# Designing a minibinder for ribosomal protein L17

The target is 50S ribosomal protein L17 from Candidatus Berkelbacteria.

Target sequence: MLPTHQKLSRKIGHRRLLVKNMLTSLFLYEKITSTKAKIKAIKPITEKLLSRIKNSDNNVNLIRYLKKYLIGKNVIDKLIEVYQPNLKNNDKFVFKYNLNTRKGDGAELAMLKINPDLVKLAEVKEEKEMSEKSSKKILKKTKNNK

Starting binder: DRFARAKNRAYMLWIRIRRLLRKKNKSPADIRRIKRLIRRMRALAKDLSPEDRRRMKRLIMVMRRQLAAANQ

Here is the predicted structure of the unmutated complex.
Amino acid sequence: MLPTHQKLSRKIGHRRLLVKNMLTSLFLYEKITSTKAKIKAIKPITEKLLSRIKNSDNNVNLIRYLKKYLIGKNVIDKLIEVYQPNLKNNDKFVFKYNLNTRKGDGAELAMLKINPDLVKLAEVKEEKEMSEKSSKKILKKTKNNK
Amino acid sequence: DRFARAKNRAYMLWIRIRRLLRKKNKSPADIRRIKRLIRRMRALAKDLSPEDRRRMKRLIMVMRRQLAAANQ
């Protein structure tokens, strides 16, 4: 039989993968519901990651750091493109809500929700200016097609 | 959860579209891809909550204006 030591190492990696999946889901879907124990475990990690994103001035090093905790490029892209611009003005990152019981088996549930202010569109000096120029060009183009 | 999955897909499409719109040199293929991605993003609206749908409609409106300017 193959050495079980490598199987146990994958089992430890499975626990880290579970945490990575939960964190990835939380940032992508902006909330997560799970047992109170699991929510209690990931809440401080979530706050640590968002604090690092808020305070980072080097996205190359930041991305390398985030890859240790998260799975896939999509979540990292969202953290850089959506969260990071909104974090500069926000000190409250997540809200925890206790839920009563899971349907059927009585397990205690909780929800961790990302502060909605962190997932708004970036403040829009550039995008507003582009949008105004686009509107003007659309009007001009329509007249020329006539 | 279907709503959560649809929201995530819509955000991923939005990020992709933004990146294409910000390219310095957009090929005609890039323009066609942007139009296709916006259509796919719009198709997700029926699977979104009312609040998320309003947000996505606003994002689509801005991107369509930016696309019209780029396709001058």
């Amino acid at each position: 039989m193959l050495p079980t030591h490598q199987k146990l190492s994958r089992k430890i990696g499975h626990r880290r993968l579970l945490v990575k999946n939960m964190l990835t889901s939380l940032f992508l879907y902006e909330k997560i519901t799970s047992t109170k124990a699991k929510i209690k475990a990931i809440k401080p990690i979530t706050e640590k990651l968002l604090s690092r994103i808020k305070n980072s001035d080097n996205n190359v090093n930041l991305i390398r750091y985030l890859k240790k905790y998260l799975i896939g490029k999509n979540v990292i892209d969202k953290l850089i493109e959506v969260y990071q611009p909104n974090l500069k003005n926000n000190d409250k990152f997540v809200f925890k809500y206790n839920l009563n019981t899971r349907k059927g088996d009585g397990a205690e549930l909780a929800m961790l929700k990302i502060n909605p202010d962190l997932v708004k569109l970036a403040e829009v000096k550039e995008e507003k200016e582009m949008s105004e120029k686009s509107s003007k060009k659309i009007l001009k183009k329509t007249k020329n097609n006539k | 959860d279907r709503f959560a999955r649809a929201k995530n897909r819509a955000y991923m499409l939005w990020i992709r579209i933004r990146r294409l719109l910000r390219k310095k040199n957009k090929s005609p293929a890039d323009i066609r891809r942007i139009k296709r991605l916006i259509r796919r993003m719009r198709a997700l609206a029926k699977d979104l909550s009312p609040e998320d749908r309003r947000r996505m409609k606003r994002l689509i409106m801005v991107m369509r204006r930016q696309l019209a300017a780029a396709n001058q």

All structures and binding changes here are computed predictions, and none has been confirmed by measurement.

## Y11F and R19Q

On binder helix 1, Tyr11 lies against target Lys78 and Val82 and hydrogen-bonds to the Val119 backbone. Binder Arg19 forms salt bridges with target Asp77 and Glu81. Is replacing both a neutral change for predicted binding?

Result: Yes, roughly neutral, so the starting binder remains the working design. Phe11 keeps the packing without the hydrogen bond, while Gln19 only grazes the acids. Those polar interactions seem dispensable here, though one replacement could mask the other.

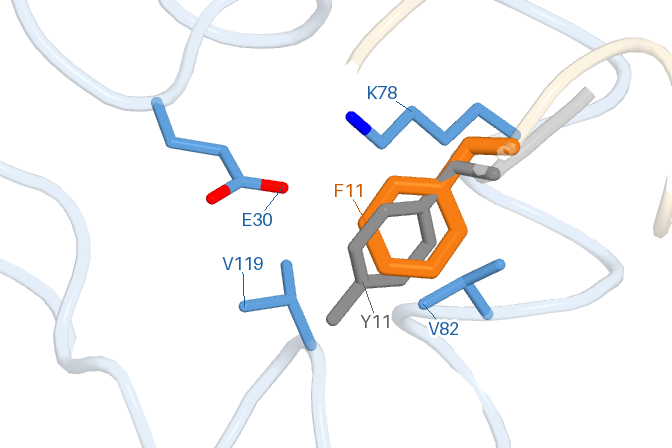
Y11F near target Glu30, Lys78, Val82 and Val119, with the old side chain gray, the new one orange and target residues blue. Dashes in these pictures mark polar contacts in a single prediction; the text counts only contacts that most of the models share.

## N8H and W14R

In helix 1, binder Asn8 contacts target Leu28 and Tyr29, and binder Trp14 covers target Val82 and Leu121. With both replaced, would you expect a stronger or weaker binder?

Result: Weaker, by prediction, and the pair is dropped. The mutant cannot be placed reliably on the target. A charge facing hydrophobic side chains is a plausible cause, but His8 may share the blame.

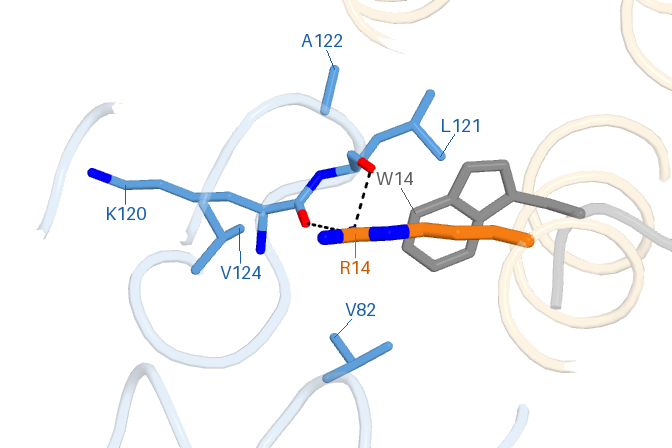
W14R with target Val82, Lys120, Leu121, Ala122 and Val124.

## M12Q and A69P

Binder Met12, in helix 1, rests on target Leu28, Asn74 and Lys78. Binder Ala69, late in helix 3, brushes target Ser134. Does this mutant bind more or less avidly in the model?

Result: Apparently neither, and the working design stands. Gln12 contacts target Asn74 and hydrogen-bonds to its backbone, while Pro69 has no lasting contact. The new bond may offset lost packing or a cost of the proline.

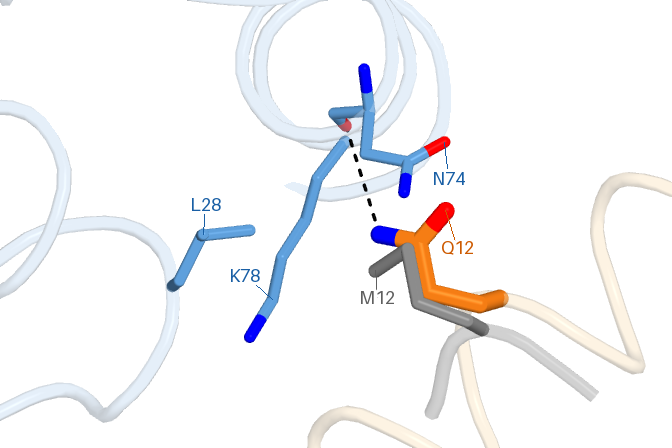
M12Q with target Leu28, Asn74 and Lys78.

## Y11L and R55A

Binder Tyr11 touches target Lys78, Val82 and the Val119 backbone, whereas binder Arg55, on helix 3, has no stable partner. Do these replacements strengthen predicted binding?

Result: Yes, and this mutant becomes the working design. Leu11 meets target Lys78 and Leu121, and Ala55 also settles against Leu121. Smaller nonpolar side chains may let both helices close around that leucine, though neither replacement can be credited alone.

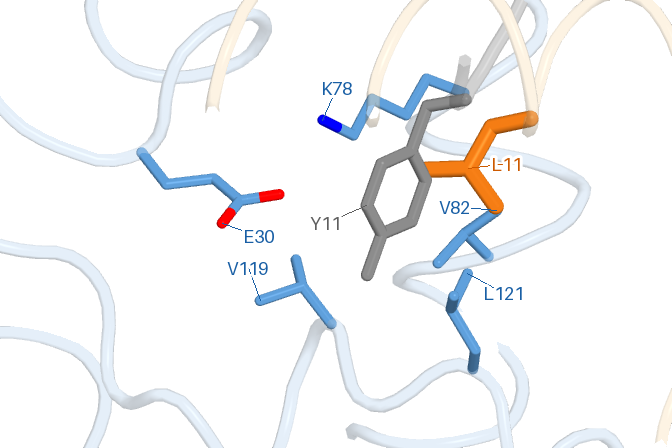
Y11L with target Glu30, Lys78, Val82, Val119 and Leu121.

## M12Q

Binder Met12 now rests on target Asn74 and Lys78. Suppose a colleague expects glutamine here to bind more poorly. Does the prediction agree?

Result: No, modelled binding is stronger, and Gln12 joins the working design. Its amide hydrogen-bonds to the target's Asn74 backbone, which methionine cannot do in the same way. The earlier mutant may have hidden this benefit through Pro69 or its different neighbouring residues.

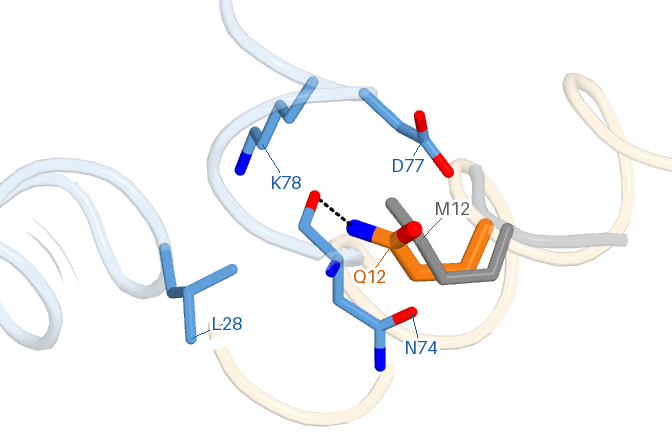
M12Q with target Leu28, Asn74, Asp77 and Lys78.

## Q12M and R40E

Binder Gln12 holds the target's Asn74 backbone, while binder Arg40, on helix 2, makes no regular contact. Is this pair neutral for computed binding?

Result: No, it is detrimental and is not kept. Met12 returns to target Asn74 and Lys78 without the hydrogen bond, and Glu40 finds no partner. Binder Asn8 gains a bond to target Lys78 and binder Trp14 meets target Val82, but binder Ala4 leaves target Tyr29. Losing the glutamine's bond probably contributes.

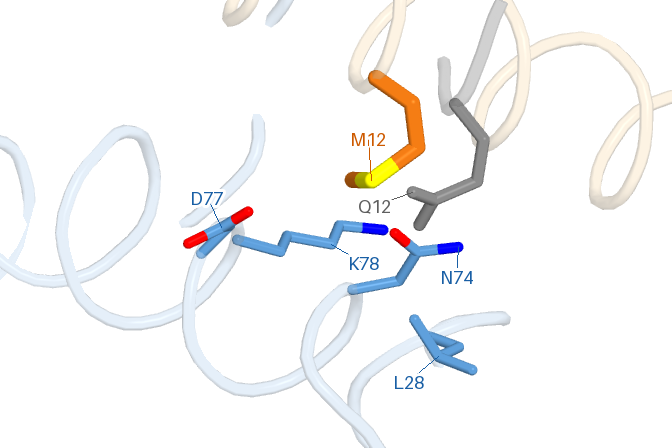
Q12M with target Leu28, Asn74, Asp77 and Lys78.

## Q12M and R16P

Binder Gln12 bonds to target Asn74, and binder Arg16, a turn further along helix 1, has no settled contact. Would you expect these replacements to give a stronger or weaker binder?

Result: Much weaker, in the model, so both are discarded. Met12 loses the bond, Pro16 stays out of contact, and the binder shifts, with its Arg18 reaching the target's Glu81 backbone. Proline lacks the backbone NH a helix needs and may compound the loss.

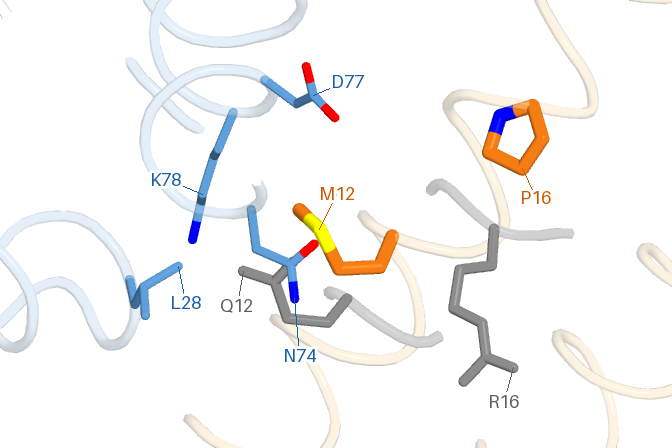
Q12M and R16P with target Leu28, Asn74, Asp77 and Lys78.

## Q66M

Binder Gln66, on helix 3, has no consistent contact with the target. With methionine there, is the binder predicted to bind more or less avidly?

Result: More avidly, it seems, and Met66 is carried forward. It lies against target Met130, a nonpolar pairing that may help. So may changes along helix 1, where binder Asn8 bonds to target Lys78, binder Ile15 meets target Val82, and binder Arg18 bonds to the target's Glu81 backbone.

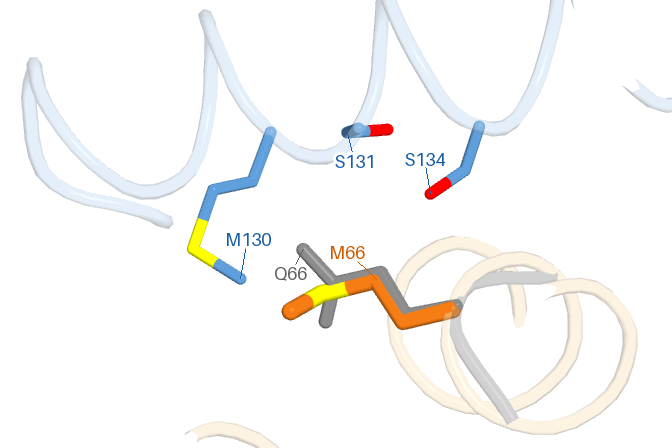
Q66M with target Met130, Ser131 and Ser134, the previous binder laid onto the mutant's pose.

## Q12M and L59V

Binder Gln12 bonds to target Asn74, and binder Leu59, on helix 3, spans target Leu121, Ala122 and Glu123. Does replacing both strengthen modelled binding?

Result: No, it gets far weaker, and neither is kept. Met12 lacks the hydrogen bond, and the shorter Val59 reaches only target Ala122. Either loss could matter.

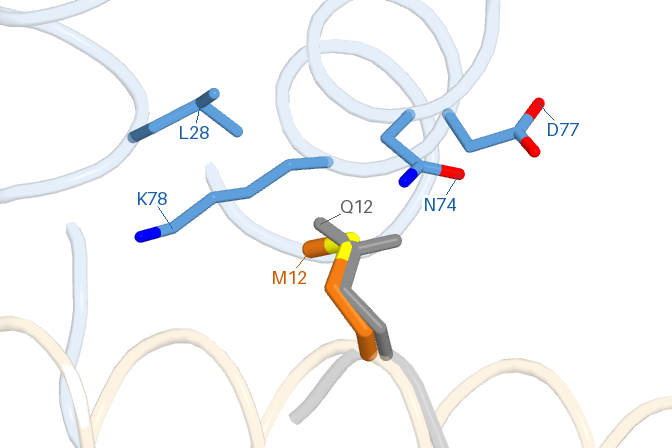
Q12M with target Leu28, Asn74, Asp77 and Lys78.

## Q12M

Now binder Gln12, with its bond to target Asn74, is replaced alone. A colleague expects poorer binding. Is that what is predicted?

Result: Yes, far poorer, so Gln12 stays. Met12 touches target Asn74 and Lys78, but binder Ala4 loses target Tyr29 and binder Leu11 loses target Val82. The hydrogen bond probably helps seat the whole helix. With a drop this large from Q12M alone, the previous mutant says little about Val59.

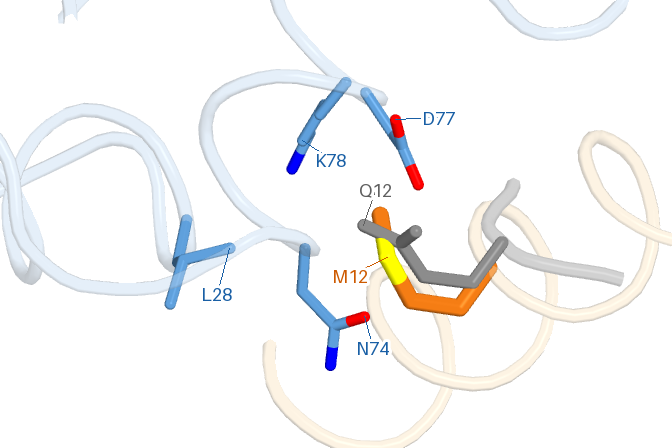
Q12M with target Leu28, Asn74, Asp77 and Lys78.

## V62A

Binder Val62, on helix 3, only skims target Glu123 and Ser131. Is trimming it to alanine neutral for predicted binding?

Result: Yes, about neutral, and the working design keeps valine. Ala62 sits against target Glu123, so the extra methyl groups appear to add little in this setting.

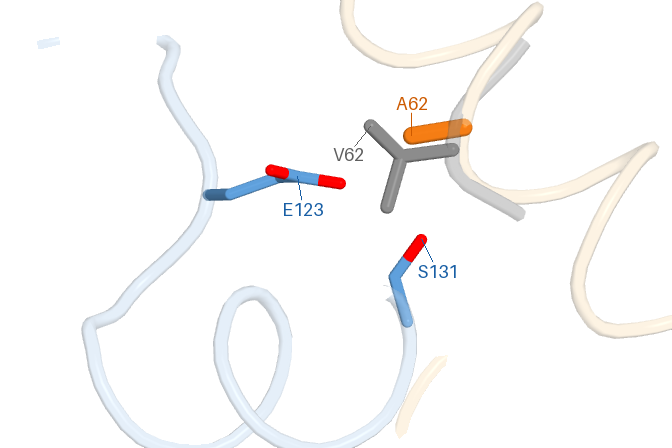
V62A with target Glu123 and Ser131.

## Q12F and R19P

Binder Gln12 bonds to target Asn74. Binder Arg19 pairs with target Asp77 and Glu81, though it also lies near the positive Lys73. Would you expect this mutant to be stronger or weaker?

Result: Far weaker, by computation, and it is set aside. Phe12 touches Asn74 without bonding, and Pro19 loses the salt bridges and may distort the helix. Binder Asp1 and Ala4 release target Lys31 and Tyr29. New contacts from binder Trp14 and Leu21 to target Met130 evidently do not compensate.

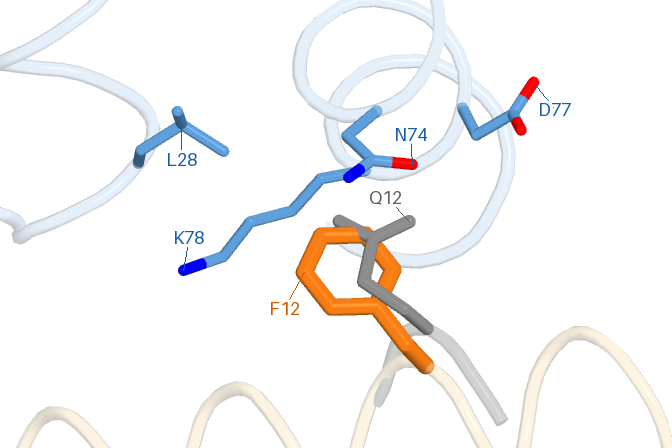
Q12F with target Leu28, Asn74, Asp77 and Lys78.

## I15Y

Binder Ile15 sits mid-helix 1 against target Asp77, Glu81 and Val82. After I15Y, is modelled binding more or less avid?

Result: Far less avid, it seems, and Ile15 stays. No dependable binding arrangement emerges. The likeliest explanation is that tyrosine's ring is too large for this space against the target helix.

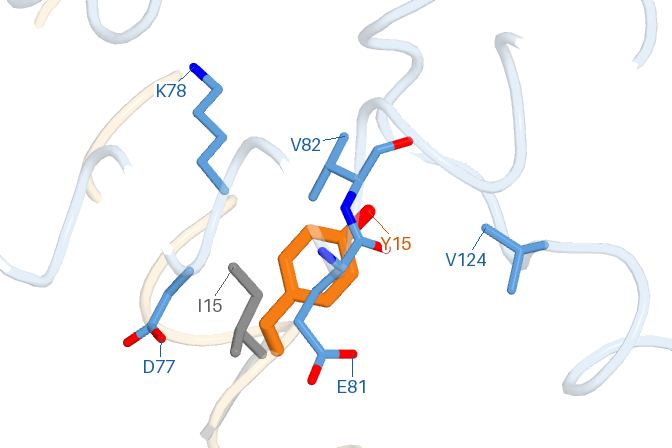
I15Y with target Asp77, Lys78, Glu81, Val82 and Val124, the mutant laid onto the working design's pose.

## L59I

Binder Leu59 lies along target Leu121, Ala122 and Glu123. Does its isomer strengthen predicted binding?

Result: No, binding weakens, and leucine is retained. Ile59 touches only Leu121, while binder Ile15 loses target Val82 and binder Arg18 loses its bond to the target's Glu81 backbone. Like valine, isoleucine branches close to the backbone, a shape that seems to cover this loop less well.

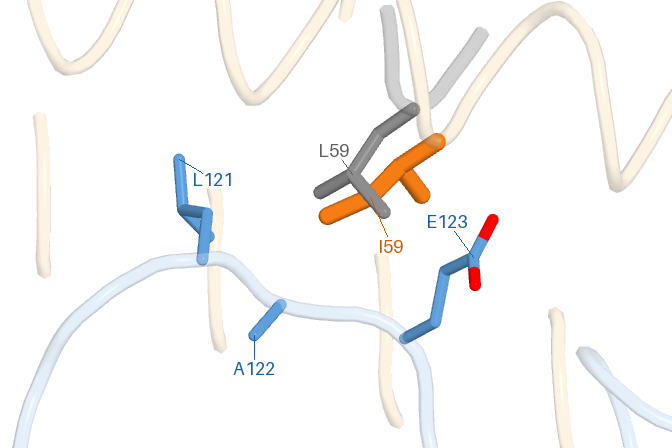
L59I with target Leu121, Ala122 and Glu123.

## R19L and R22K

On helix 1, binder Arg19 forms salt bridges with target Asp77 and Glu81, and binder Arg22 with target Glu81 and Glu126. A colleague expects this mutant to bind more poorly. Does the model agree?

Result: Yes, by a wide margin, and both arginines stay. Leu19 merely rests on Asp77, and Lys22 keeps only Glu81. The binder moves, its Asp1, Ala4 and Lys7 losing contacts with target Lys31, Tyr29 and Glu30. Weaker charge pairing may be responsible, but Gln19 was tolerated in an earlier pair, so Arg19 alone is not shown to be essential.

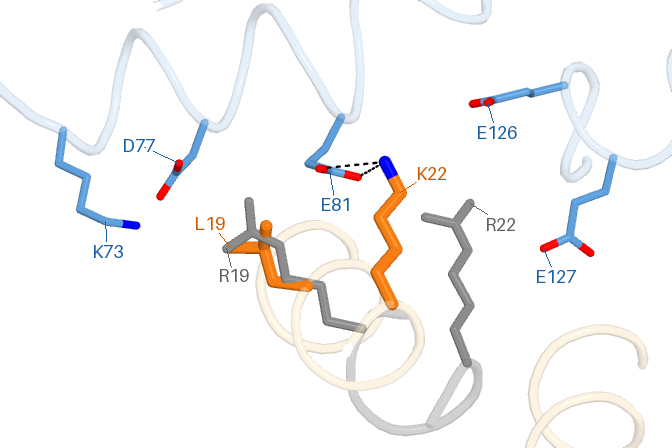
R19L and R22K with target Lys73, Asp77, Glu81, Glu126 and Glu127.

## L11I and M66R

Binder Leu11 contacts target Val82 and Leu121, and binder Met66 contacts target Met130. Is replacing both neutral for predicted binding?

Result: No, it is beneficial, and this becomes the working design. Ile11 meets target Lys78 and Leu121, binder Trp14 gains Leu121, and binder Arg18 gains target Val124. Arg66 has no lasting partner, so the Met130 contact is apparently unnecessary. Better packing around Leu121 could explain the gain, but the replacements are not tested separately.

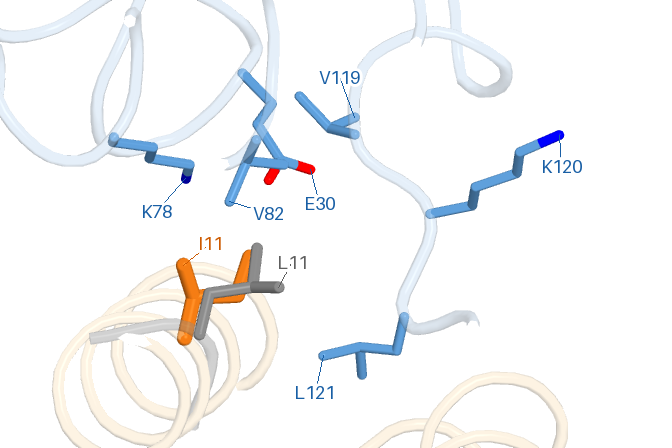
L11I with target Glu30, Lys78, Val82, Val119, Lys120 and Leu121.

## D52F and V62A

On helix 3, binder Asp52 touches target Leu121, and binder Val62 now rests on target Glu123. Would you expect these replacements to give a stronger or weaker binder?

Result: Weaker, in the prediction, and they are dropped. Phe52 still touches Leu121, Ala62 loses contact, and the binder shifts. Binder Lys7 loses its bond to the target's Val119 backbone, and binder Trp14 trades target Ala122 for Val82, which binder Ile15 leaves. The bulky ring may crowd the loop, although V62A was neutral only in an earlier background.

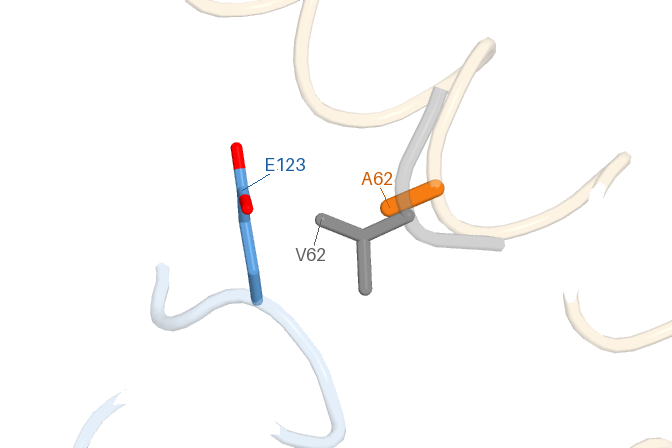
V62A with target Glu123.

## What the target wants

The best design carries Y11I, M12Q, R55A and Q66R relative to the start. It is predicted to bind far better, with a confidently modelled interface.

Final binder: DRFARAKNRAIQLWIRIRRLLRKKNKSPADIRRIKRLIRRMRALAKDLSPEDRRAMKRLIMVMRRRLAAANQ

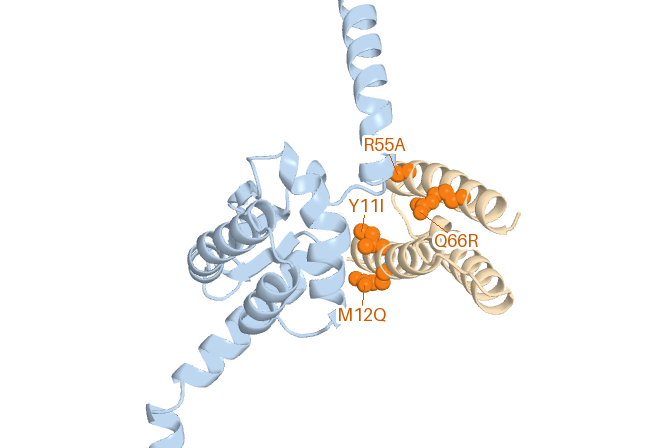
The final complex, with the target pale blue, the binder pale orange and the side chains that differ from the start as orange spheres.

The predictions favor an interface carried by binder helix 1. The clearest preferences are glutamine at position 12, bonding to the target's Asn74 backbone, and isoleucine rather than tyrosine at 15. At one end, binder Asp1 and Lys7 pair with target Lys31 and Glu30, while binder Ala4, Arg5 and Asn8 meet target Tyr29. At the other, arginines at 18, 19 and 22 suit the acidic patch at target Asp77 and Glu81.

Around target Leu121, the predictions favor fitted nonpolar side chains: binder Ile11, Trp14, Ala55 and Leu59, though only the last is tested alone. Binder positions 62 and 66 appear more tolerant.

They argue against methionine at 12, a large ring at 15 and branching near the backbone at 59. On evidence from paired replacements only, they also discourage proline in helix 1, a charge at 14, bulk at 52 and replacing Arg19 and Arg22 together.